# A nanobody against the cation transport regulator ChaB

The target is the cation transport regulator ChaB from Janthinobacterium.

Target sequence: MNKQTEATAEERELIFQRSLSYRQAEKDLQGARDGEGEEAAKAAHKAARNKWRDATDQVARKYEVPRREPP

Starting nanobody, numbered sequentially along its chain: QVKLEESGGGSVQTGGSLRLTCAASGRAVSSFPMGWFRQAPGKEREFVSGISSTGKPLGYADSVKGRFTISRDNAKNTVDLQMNSLKPEDTAIYYCAAMDLDYLYPGGDIFAYWGQGTQVTVSS

Modelled complex:
Amino acid sequence: MNKQTEATAEERELIFQRSLSYRQAEKDLQGARDGEGEEAAKAAHKAARNKWRDATDQVARKYEVPRREPP
Amino acid sequence: QVKLEESGGGSVQTGGSLRLTCAASGRAVSSFPMGWFRQAPGKEREFVSGISSTGKPLGYADSVKGRFTISRDNAKNTVDLQMNSLKPEDTAIYYCAAMDLDYLYPGGDIFAYWGQGTQVTVSS
């Protein structure tokens, strides 16, 4: 069996980094609520979410990893 | 199932050092990237440092660069955070977390396993 059943180290590292960026964008949005810069923080949060989702979608499709709701 | 336990927390004076250890039981964590996070009183949980499954550091928060070093020992199933030149602003509960891609969900959180936390207090 030559096919990996798990993501490669590089794929894991990318998703790790995109998850951190998404968390940071979420924190930045919370800090900008009701203030100057809220719209920019909302855009950055959406962009970080999209980048995270793009990376995790590629892994989910490649390795047939189902998406699950958090417990 | 993976269980994570932090140890090594405590109280030190400014300029002191502590070494935190995250020990895993159950499934070996050698296949997971790991991270350290912290939550200070009145603040949101923040990323501190991460490490790949092969032991390569994946980053440090700007506030800890040059002072903290992450490492892992896959034979012992542990990840450590060496904290030097500690400051009062490092006071927090420190959590270790393991990334598991088998558990992908829409909220962007991929850290499926978390420890209970260990308190670090740095006095003036």

All structures and binding outcomes here are computational predictions, and none has been measured.

## The CDR2 and CDR3 loops

Round 1 swaps Leu58Phe into the binder's CDR2 and Asp109Tyr into CDR3, and the pair is predicted to be damaging. Both add aromatic bulk, and the second removes a negative charge. Neither design has a reliable binding mode, so contacts cannot explain the decline. The starting sequence remains the baseline.

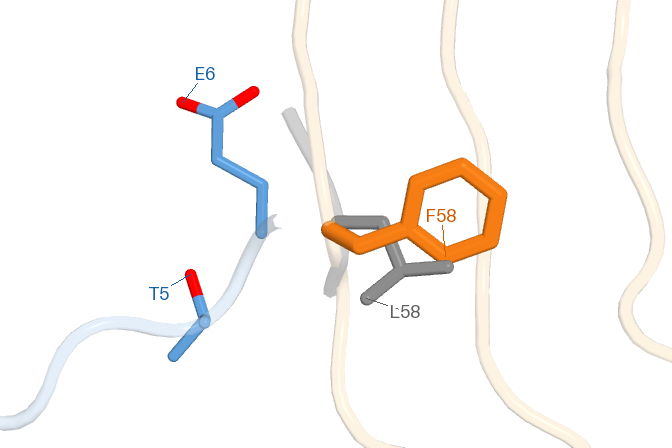
Leu58Phe near the target's Thr5 and Glu6, with the old binder laid onto the new pose, the old side chain gray, the new one orange and target residues blue. Here and below, any dashes link polar atoms that lie close in one sampled model; a bond that most other predictions lack is treated as absent in the text.

In round 2, two CDR3 swaps, Asp102Ala and Tyr105Gly, are together predicted to be advantageous. A defined pose emerges, in which Ala102 grazes the target's Gln4, Val65 and Pro66, and Gly105 lies lightly against its Trp52 and Arg68. Such faint contacts suggest that shedding bulk or charge lets the loop settle. Both swaps enter the baseline.

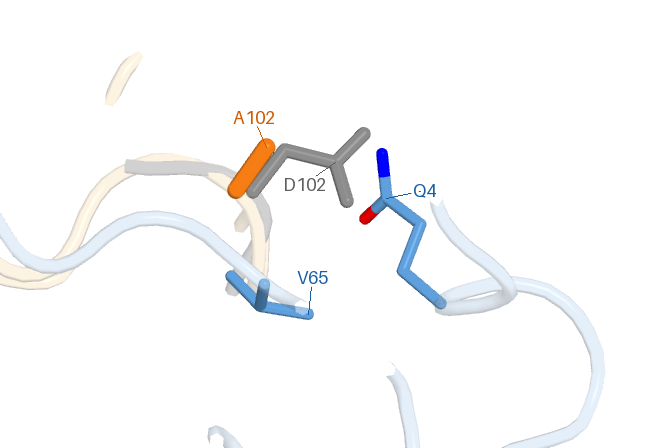
Asp102Ala with the target's Gln4 and Val65.

## The three loops around the target's Arg12 and Phe16

Round 3 combines Met34Pro in CDR1 with Phe111Tyr in CDR3, a change predicted to be severely damaging. In the baseline, Met34 brushes the target's Phe16 and Phe111 rests against it; the variant has no dependable pose. Proline may distort the backbone at the end of CDR1, or the tyrosine hydroxyl may suit a nonpolar contact poorly. Neither is kept.

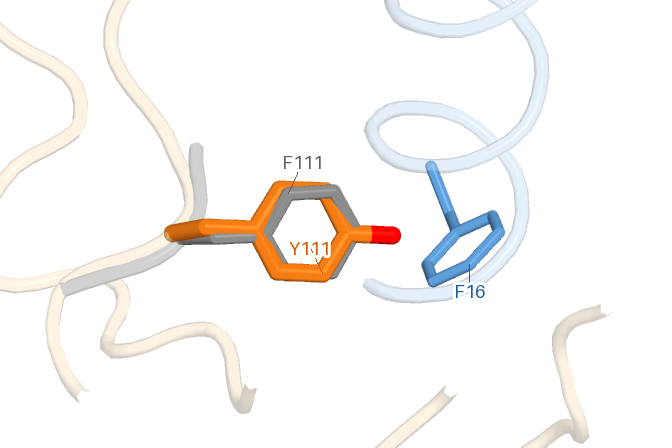
Phe111Tyr by the target's Phe16, with the variant laid onto the earlier design's pose.

Ser53Arg in CDR2 and Tyr103Leu in CDR3 follow in round 4, and are predicted to be highly damaging. Ser53 only skims the target's Ala9, and Tyr103 its Arg68, yet the pose becomes uncertain without them. A long, positive side chain near the target's Arg12 could be unwelcome, as could losing the aromatic ring beside Arg68. The baseline stands.

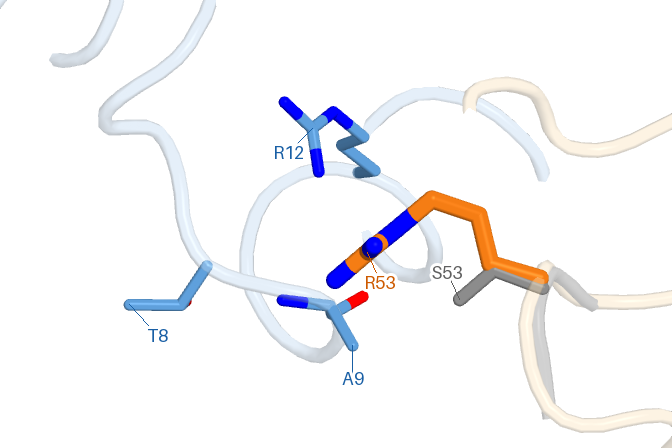
Ser53Arg near the target's Thr8, Ala9 and Arg12, with the variant laid onto the earlier design's pose.

For round 5, Phe32Tyr in CDR1 joins the reversal Ala102Asp, and the prediction is again strongly damaging. Phe32 had lain against the target's Arg12, and Ala102 near its Gln4, Val65 and Pro66; now no placement is convincing. Aspartate may be hard to accommodate beside valine and proline, which would fit round 2, but the added hydroxyl at position 32 could also contribute. Both are dropped.

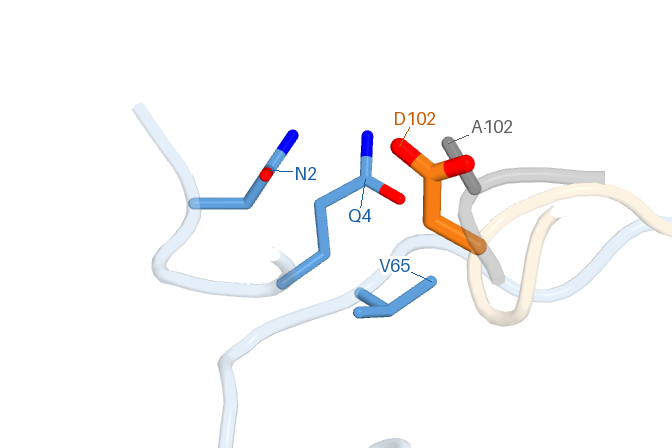
Ala102Asp near the target's Asn2, Gln4 and Val65, with the variant laid onto the earlier design's pose.

Round 6 pairs Ser31Arg in CDR1 with Phe111Ile and is predicted to be very damaging. The baseline has a backbone hydrogen bond between Ser31 and the target's Arg12, along with the contact of Phe111 with the target's Phe16. The variant cannot be placed with confidence. Arginine may repel Arg12, and isoleucine lacks a flat face for Phe16. The baseline is unchanged.

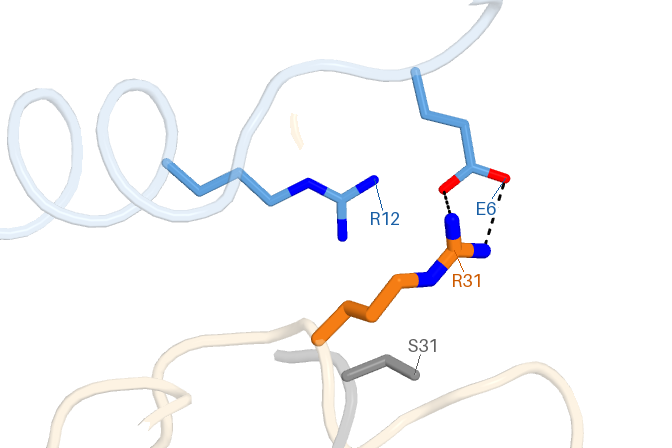
Ser31Arg with the target's Glu6 and Arg12.

## Along CDR3

Gly105Asn, alone in round 7, is predicted to be severely damaging and is discarded. The binder's glycine makes only glancing contact with the target's Trp52 and Arg68, but asparagine leaves no reliable pose. Glycine's value therefore probably lies in the space it leaves or the backbone angles it permits.

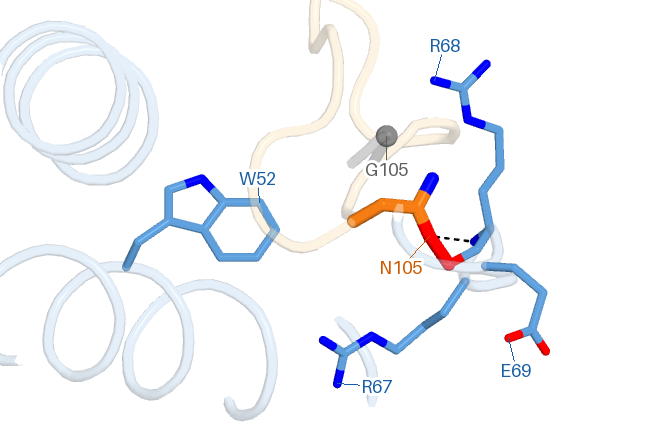
Gly105Asn with the target's Trp52, Arg67, Arg68 and Glu69.

Round 8 tries Gly105Thr, which is likewise predicted to be highly damaging. The light touch on the target's Trp52 and Arg68 again gives way to an uncertain pose. Two modest side chains of different shape now fare poorly here, supporting the inference that the loop needs glycine's compactness or flexibility. Gly105 stays.

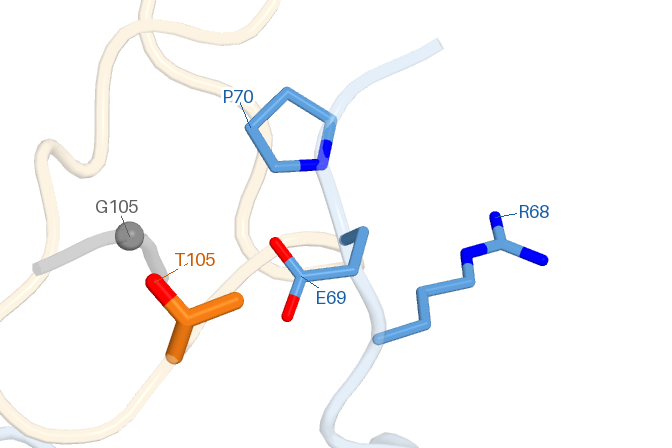
Gly105Thr with the target's Arg68, Glu69 and Pro70.

In round 9, the single swap Leu101Met is predicted to be strongly damaging. The binder's Leu101 nestles among the target's Gln4, Arg12, Ile15 and Val59, with a backbone hydrogen bond to Gln4. Methionine is also hydrophobic, but yields no settled pose. The site appears to select for shape, preferring leucine's forked end to a longer, more flexible chain. Leucine is retained.

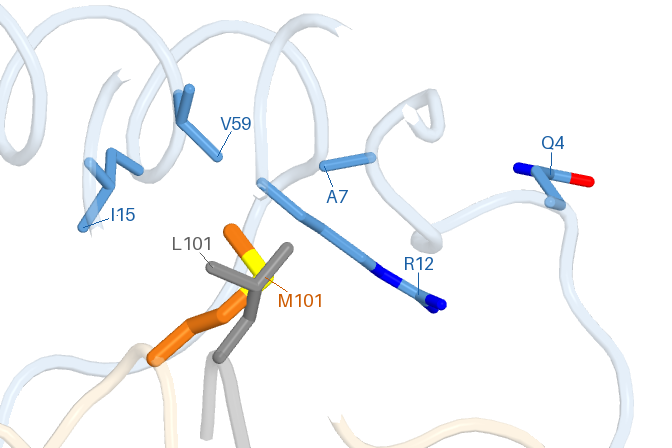
Leu101Met with the target's Gln4, Ala7, Arg12, Ile15 and Val59.

Round 10 makes the swap Ala112Gly, which is predicted to be advantageous. Alanine has no consistent contact with the target, whereas glycine just reaches its Arg68. Meanwhile, the binder's Asp100 loses a hydrogen bond to the target's Gln4. These changes do not explain the gain, though extra freedom at the base of CDR3 might. Gly112 joins the baseline.

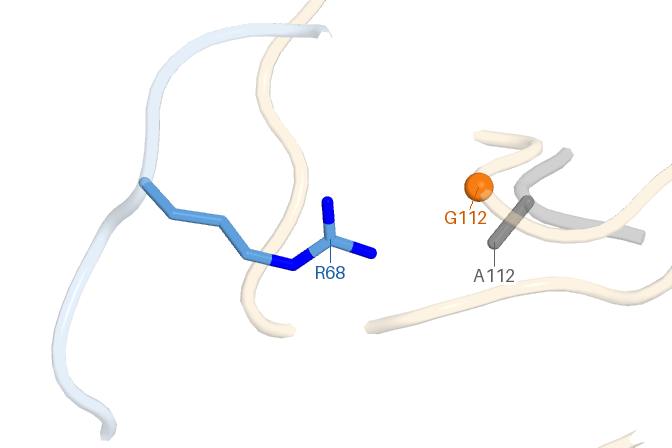
Ala112Gly with the target's Arg68.

## Charged and polar sites in the three loops

Phe32Glu in CDR1 and Leu58Met in CDR2, made together in round 11, are predicted to be advantageous. Phenylalanine had simply leaned on the target's Arg12; glutamate forms a salt bridge with it. Leu58 had contacted the target's Glu13 and Phe16, with a backbone hydrogen bond to Gln17; methionine lies against all three, without that bond.

Elsewhere, the binder's Leu101 regains contact with the target's Gln4, while Ser52 and Leu104 draw away from the target's Glu13 and Thr56, respectively. Charge pairing is an attractive explanation for the gain, but the two swaps cannot be separated. Both are carried forward.

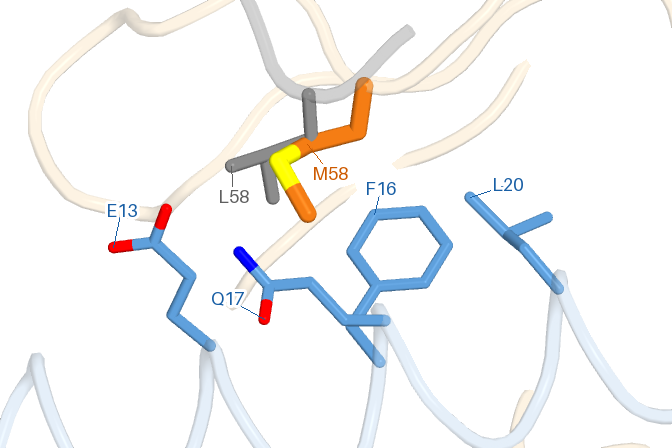
Leu58Met with the target's Glu13, Phe16, Gln17 and Leu20.

Round 12 introduces Ala102Ser, predicted to be tolerated, with essentially no change. The binder's Ala102 by now forms a backbone-to-backbone hydrogen bond with the target's Arg68, and serine preserves it. A main-chain bond can plausibly be made equally well by either small residue. The baseline keeps alanine.

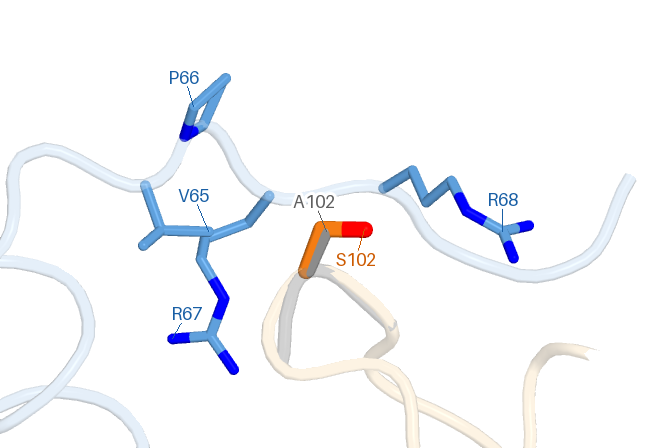
Ala102Ser with the target's Val65, Pro66, Arg67 and Arg68.

The prediction for round 13, Glu32Asp, is that the swap is tolerated and about neutral. The shorter acid still forms the salt bridge with the target's Arg12, although the binder's Arg27 now comes close to that same positive charge. Negative charge seems to matter more here than exact reach. Glu32 remains in the baseline.

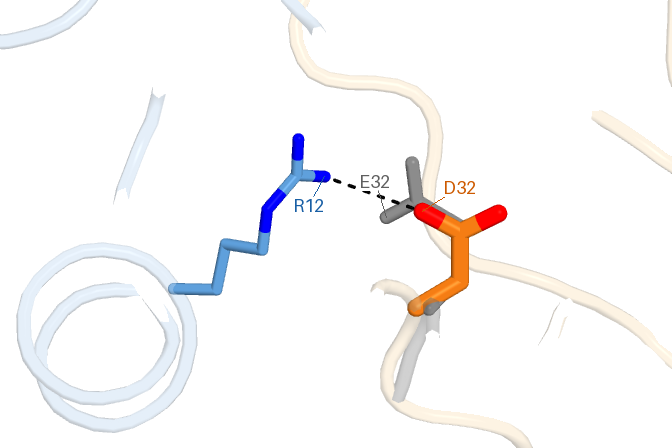
Glu32Asp with the target's Arg12.

## Packing and hydrogen bonds across the binding face

Round 14 changes neighbors in CDR3, Tyr103Glu and Leu104Trp, and is predicted to be severely damaging. In the baseline, Tyr103 lies on the target's Arg68 and Pro70. Leu104 fits among its Trp52, Arg53, Arg67 and Glu69, and shares a backbone-to-backbone hydrogen bond with Arg68. The variant has no trustworthy pose. Glutamate could in principle pair with arginine, but it gives up the ring's broad surface, and tryptophan may overfill the leucine's site. Neither is adopted.

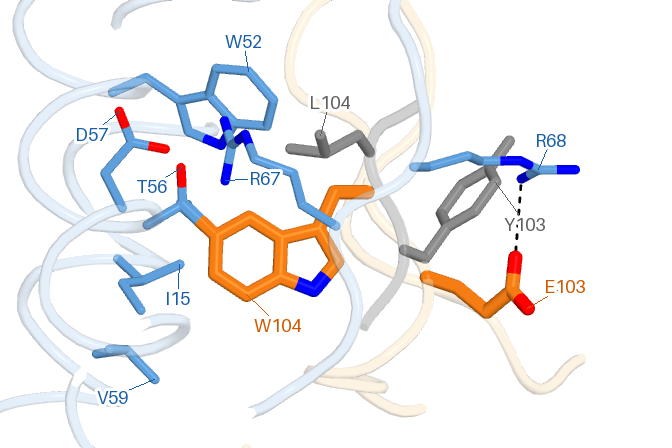
Leu104Trp and Tyr103Glu with the target's Trp52, Thr56, Arg67, Arg68 and nearby residues.

Two CDR2 swaps, Gly50Arg and Lys56Leu, make up round 15 and are predicted to be damaging. Gly50 scarcely meets the target's Phe16; arginine covers Phe16 and Leu20 but brings its charge near the target's Arg23. Leucine at position 56 forfeits lysine's salt bridge with the target's Glu13 and finds no lasting contact.

The binder's Ser53 gains hydrogen bonding to Glu13, but its Pro33, Phe47 and Met58 lose their packing against the target's Arg12, Leu20 and Glu13, respectively. Its Arg27 also approaches Arg12. Poorer charge matching and disturbed packing probably outweigh the new contacts, and the baseline holds.

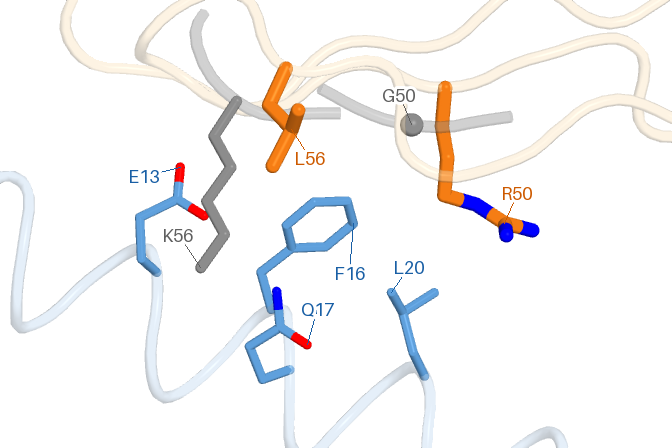
Gly50Arg and Lys56Leu with the target's Glu13, Phe16, Gln17 and Leu20.

In round 16, Tyr103Arg with Leu104Ile is predicted to be highly damaging. The pose turns uncertain, and with it the grip of these two residues on the target's Trp52, Arg53 and the stretch from Arg67 to Pro70. Arginine would put a positive charge beside Arg68, while isoleucine branches closer to the backbone and might hinder the main-chain hydrogen bond. Both are set aside.

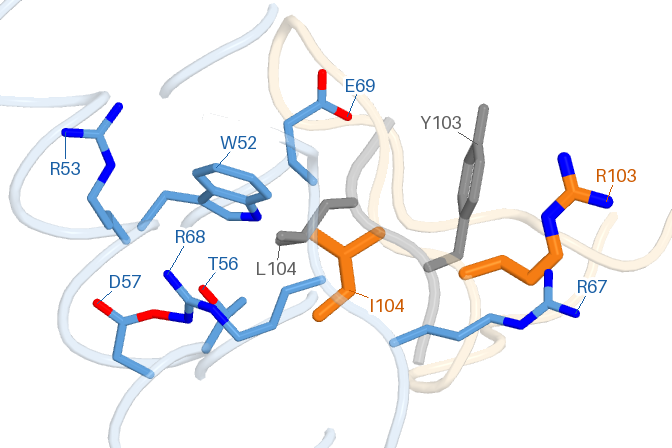
Leu104Ile and Tyr103Arg with the target's Trp52, Arg53, Arg67, Arg68 and nearby residues.

Round 17 brings together Ser53Thr and Leu101Gly, with a strongly damaging result predicted. Ser53 merely brushes the target's Ala9, whereas Leu101 presses against its Gln4, Arg12 and Val59 and now has a backbone hydrogen bond to Arg67. No clear pose survives. Emptying the leucine's site is the likelier cause, given round 9, though threonine is not tested alone. The baseline stands.

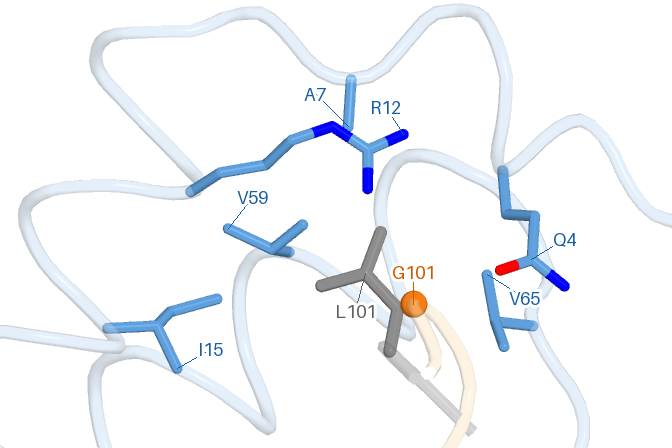
Leu101Gly among the target's Gln4, Ala7, Arg12, Ile15, Val59 and Val65, with the variant laid onto the earlier design's pose.

Ser31Ala, in round 18, is predicted to be tolerated, making little difference. In this baseline the CDR1 serine only grazes the target's Arg12, and alanine does the same, so the hydroxyl appears dispensable. Serine stays.

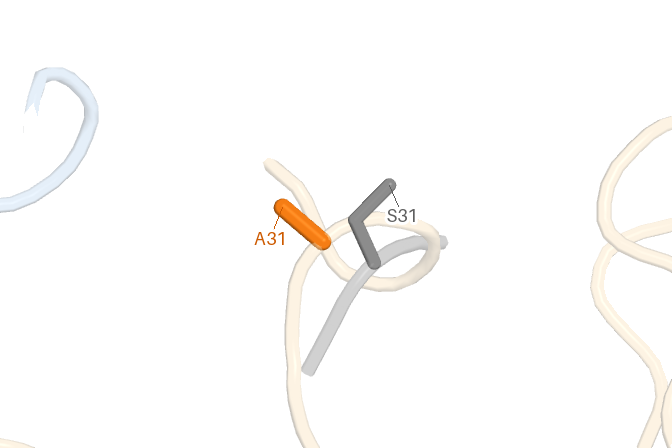
Ser31Ala, with no target residue close enough to be drawn.

Round 19 couples Leu101Ile with Ala102Tyr, and the pair is predicted to be severely damaging. Isoleucine contacts the target's Arg12 and Ile15, but gives up leucine's hold on Gln4 and Val59 and the backbone hydrogen bond to Arg67. Tyrosine keeps the main-chain bond to the target's Arg68 and spreads over its Val59, Ala60 and Val65. The binder's Leu104 shifts from the target's Arg53 to Thr56. The larger ring apparently fails to compensate for unseating position 101, and may itself help displace it. Neither swap is kept.

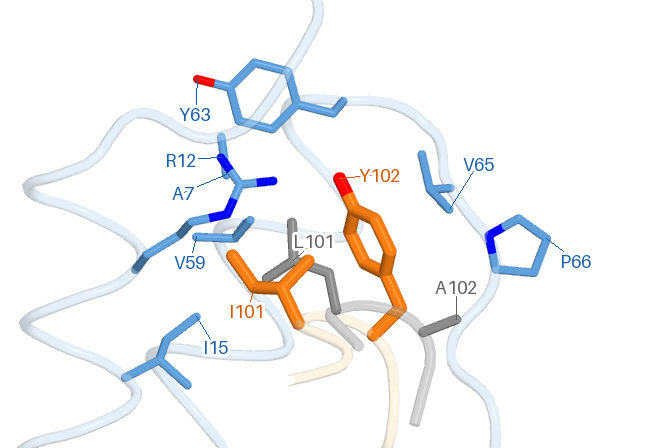
Leu101Ile and Ala102Tyr with the target's Arg12, Ile15, Val59, Val65 and nearby residues.

## The whole interface

The best design is the baseline from round 11, carrying Phe32Glu, Leu58Met, Asp102Ala, Tyr105Gly and Ala112Gly. It has a confidently modelled interface and is predicted to bind far better than the starting nanobody.

Final sequence: QVKLEESGGGSVQTGGSLRLTCAASGRAVSSEPMGWFRQAPGKEREFVSGISSTGKPMGYADSVKGRFTISRDNAKNTVDLQMNSLKPEDTAIYYCAAMDLAYLGPGGDIFGYWGQGTQVTVSS

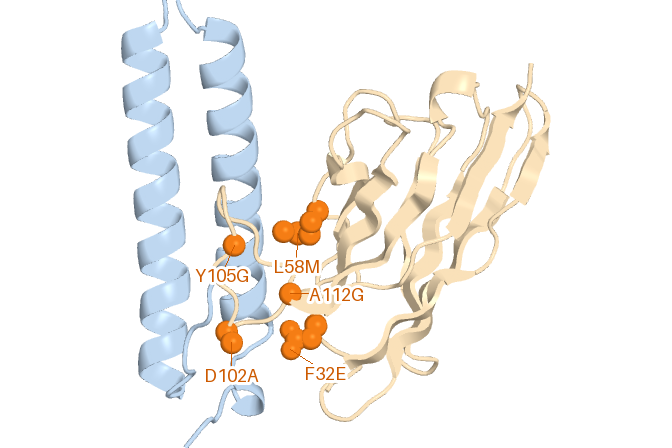
The final complex, with the target pale blue, the binder pale orange and side chains that differ from the start as orange spheres.

The predictions favor a CDR3 fitted closely to the target's C-terminal loop and adjoining helices. The binder's Leu101 and Leu104 supply hydrophobic packing, Tyr103 lays a ring on the target's Arg68 and Pro70, and Asp100 forms a salt bridge with Arg68. Backbone hydrogen bonds tie positions 101, 102 and 104 to the target's Arg67 and Arg68. Alanine or serine suits position 102, and glycine is preferred at 105 and 112.

On the helix bearing the target's Phe16, the predictions favor nonpolar cover from the binder's Pro33, Phe47, Met58, Ile110 and Phe111. Complementary charges lie alongside: either acid at binder position 32 for the target's Arg12, and Lys56 for its Glu13.

The clearest things to avoid are a side chain at position 105 and replacement of Leu101, even by another hydrophobic residue. Paired swaps also argue, less directly, against altering Tyr103, Leu104 or Phe111, putting aspartate or tyrosine at 102, giving up Lys56, or placing arginine near the target's own arginines.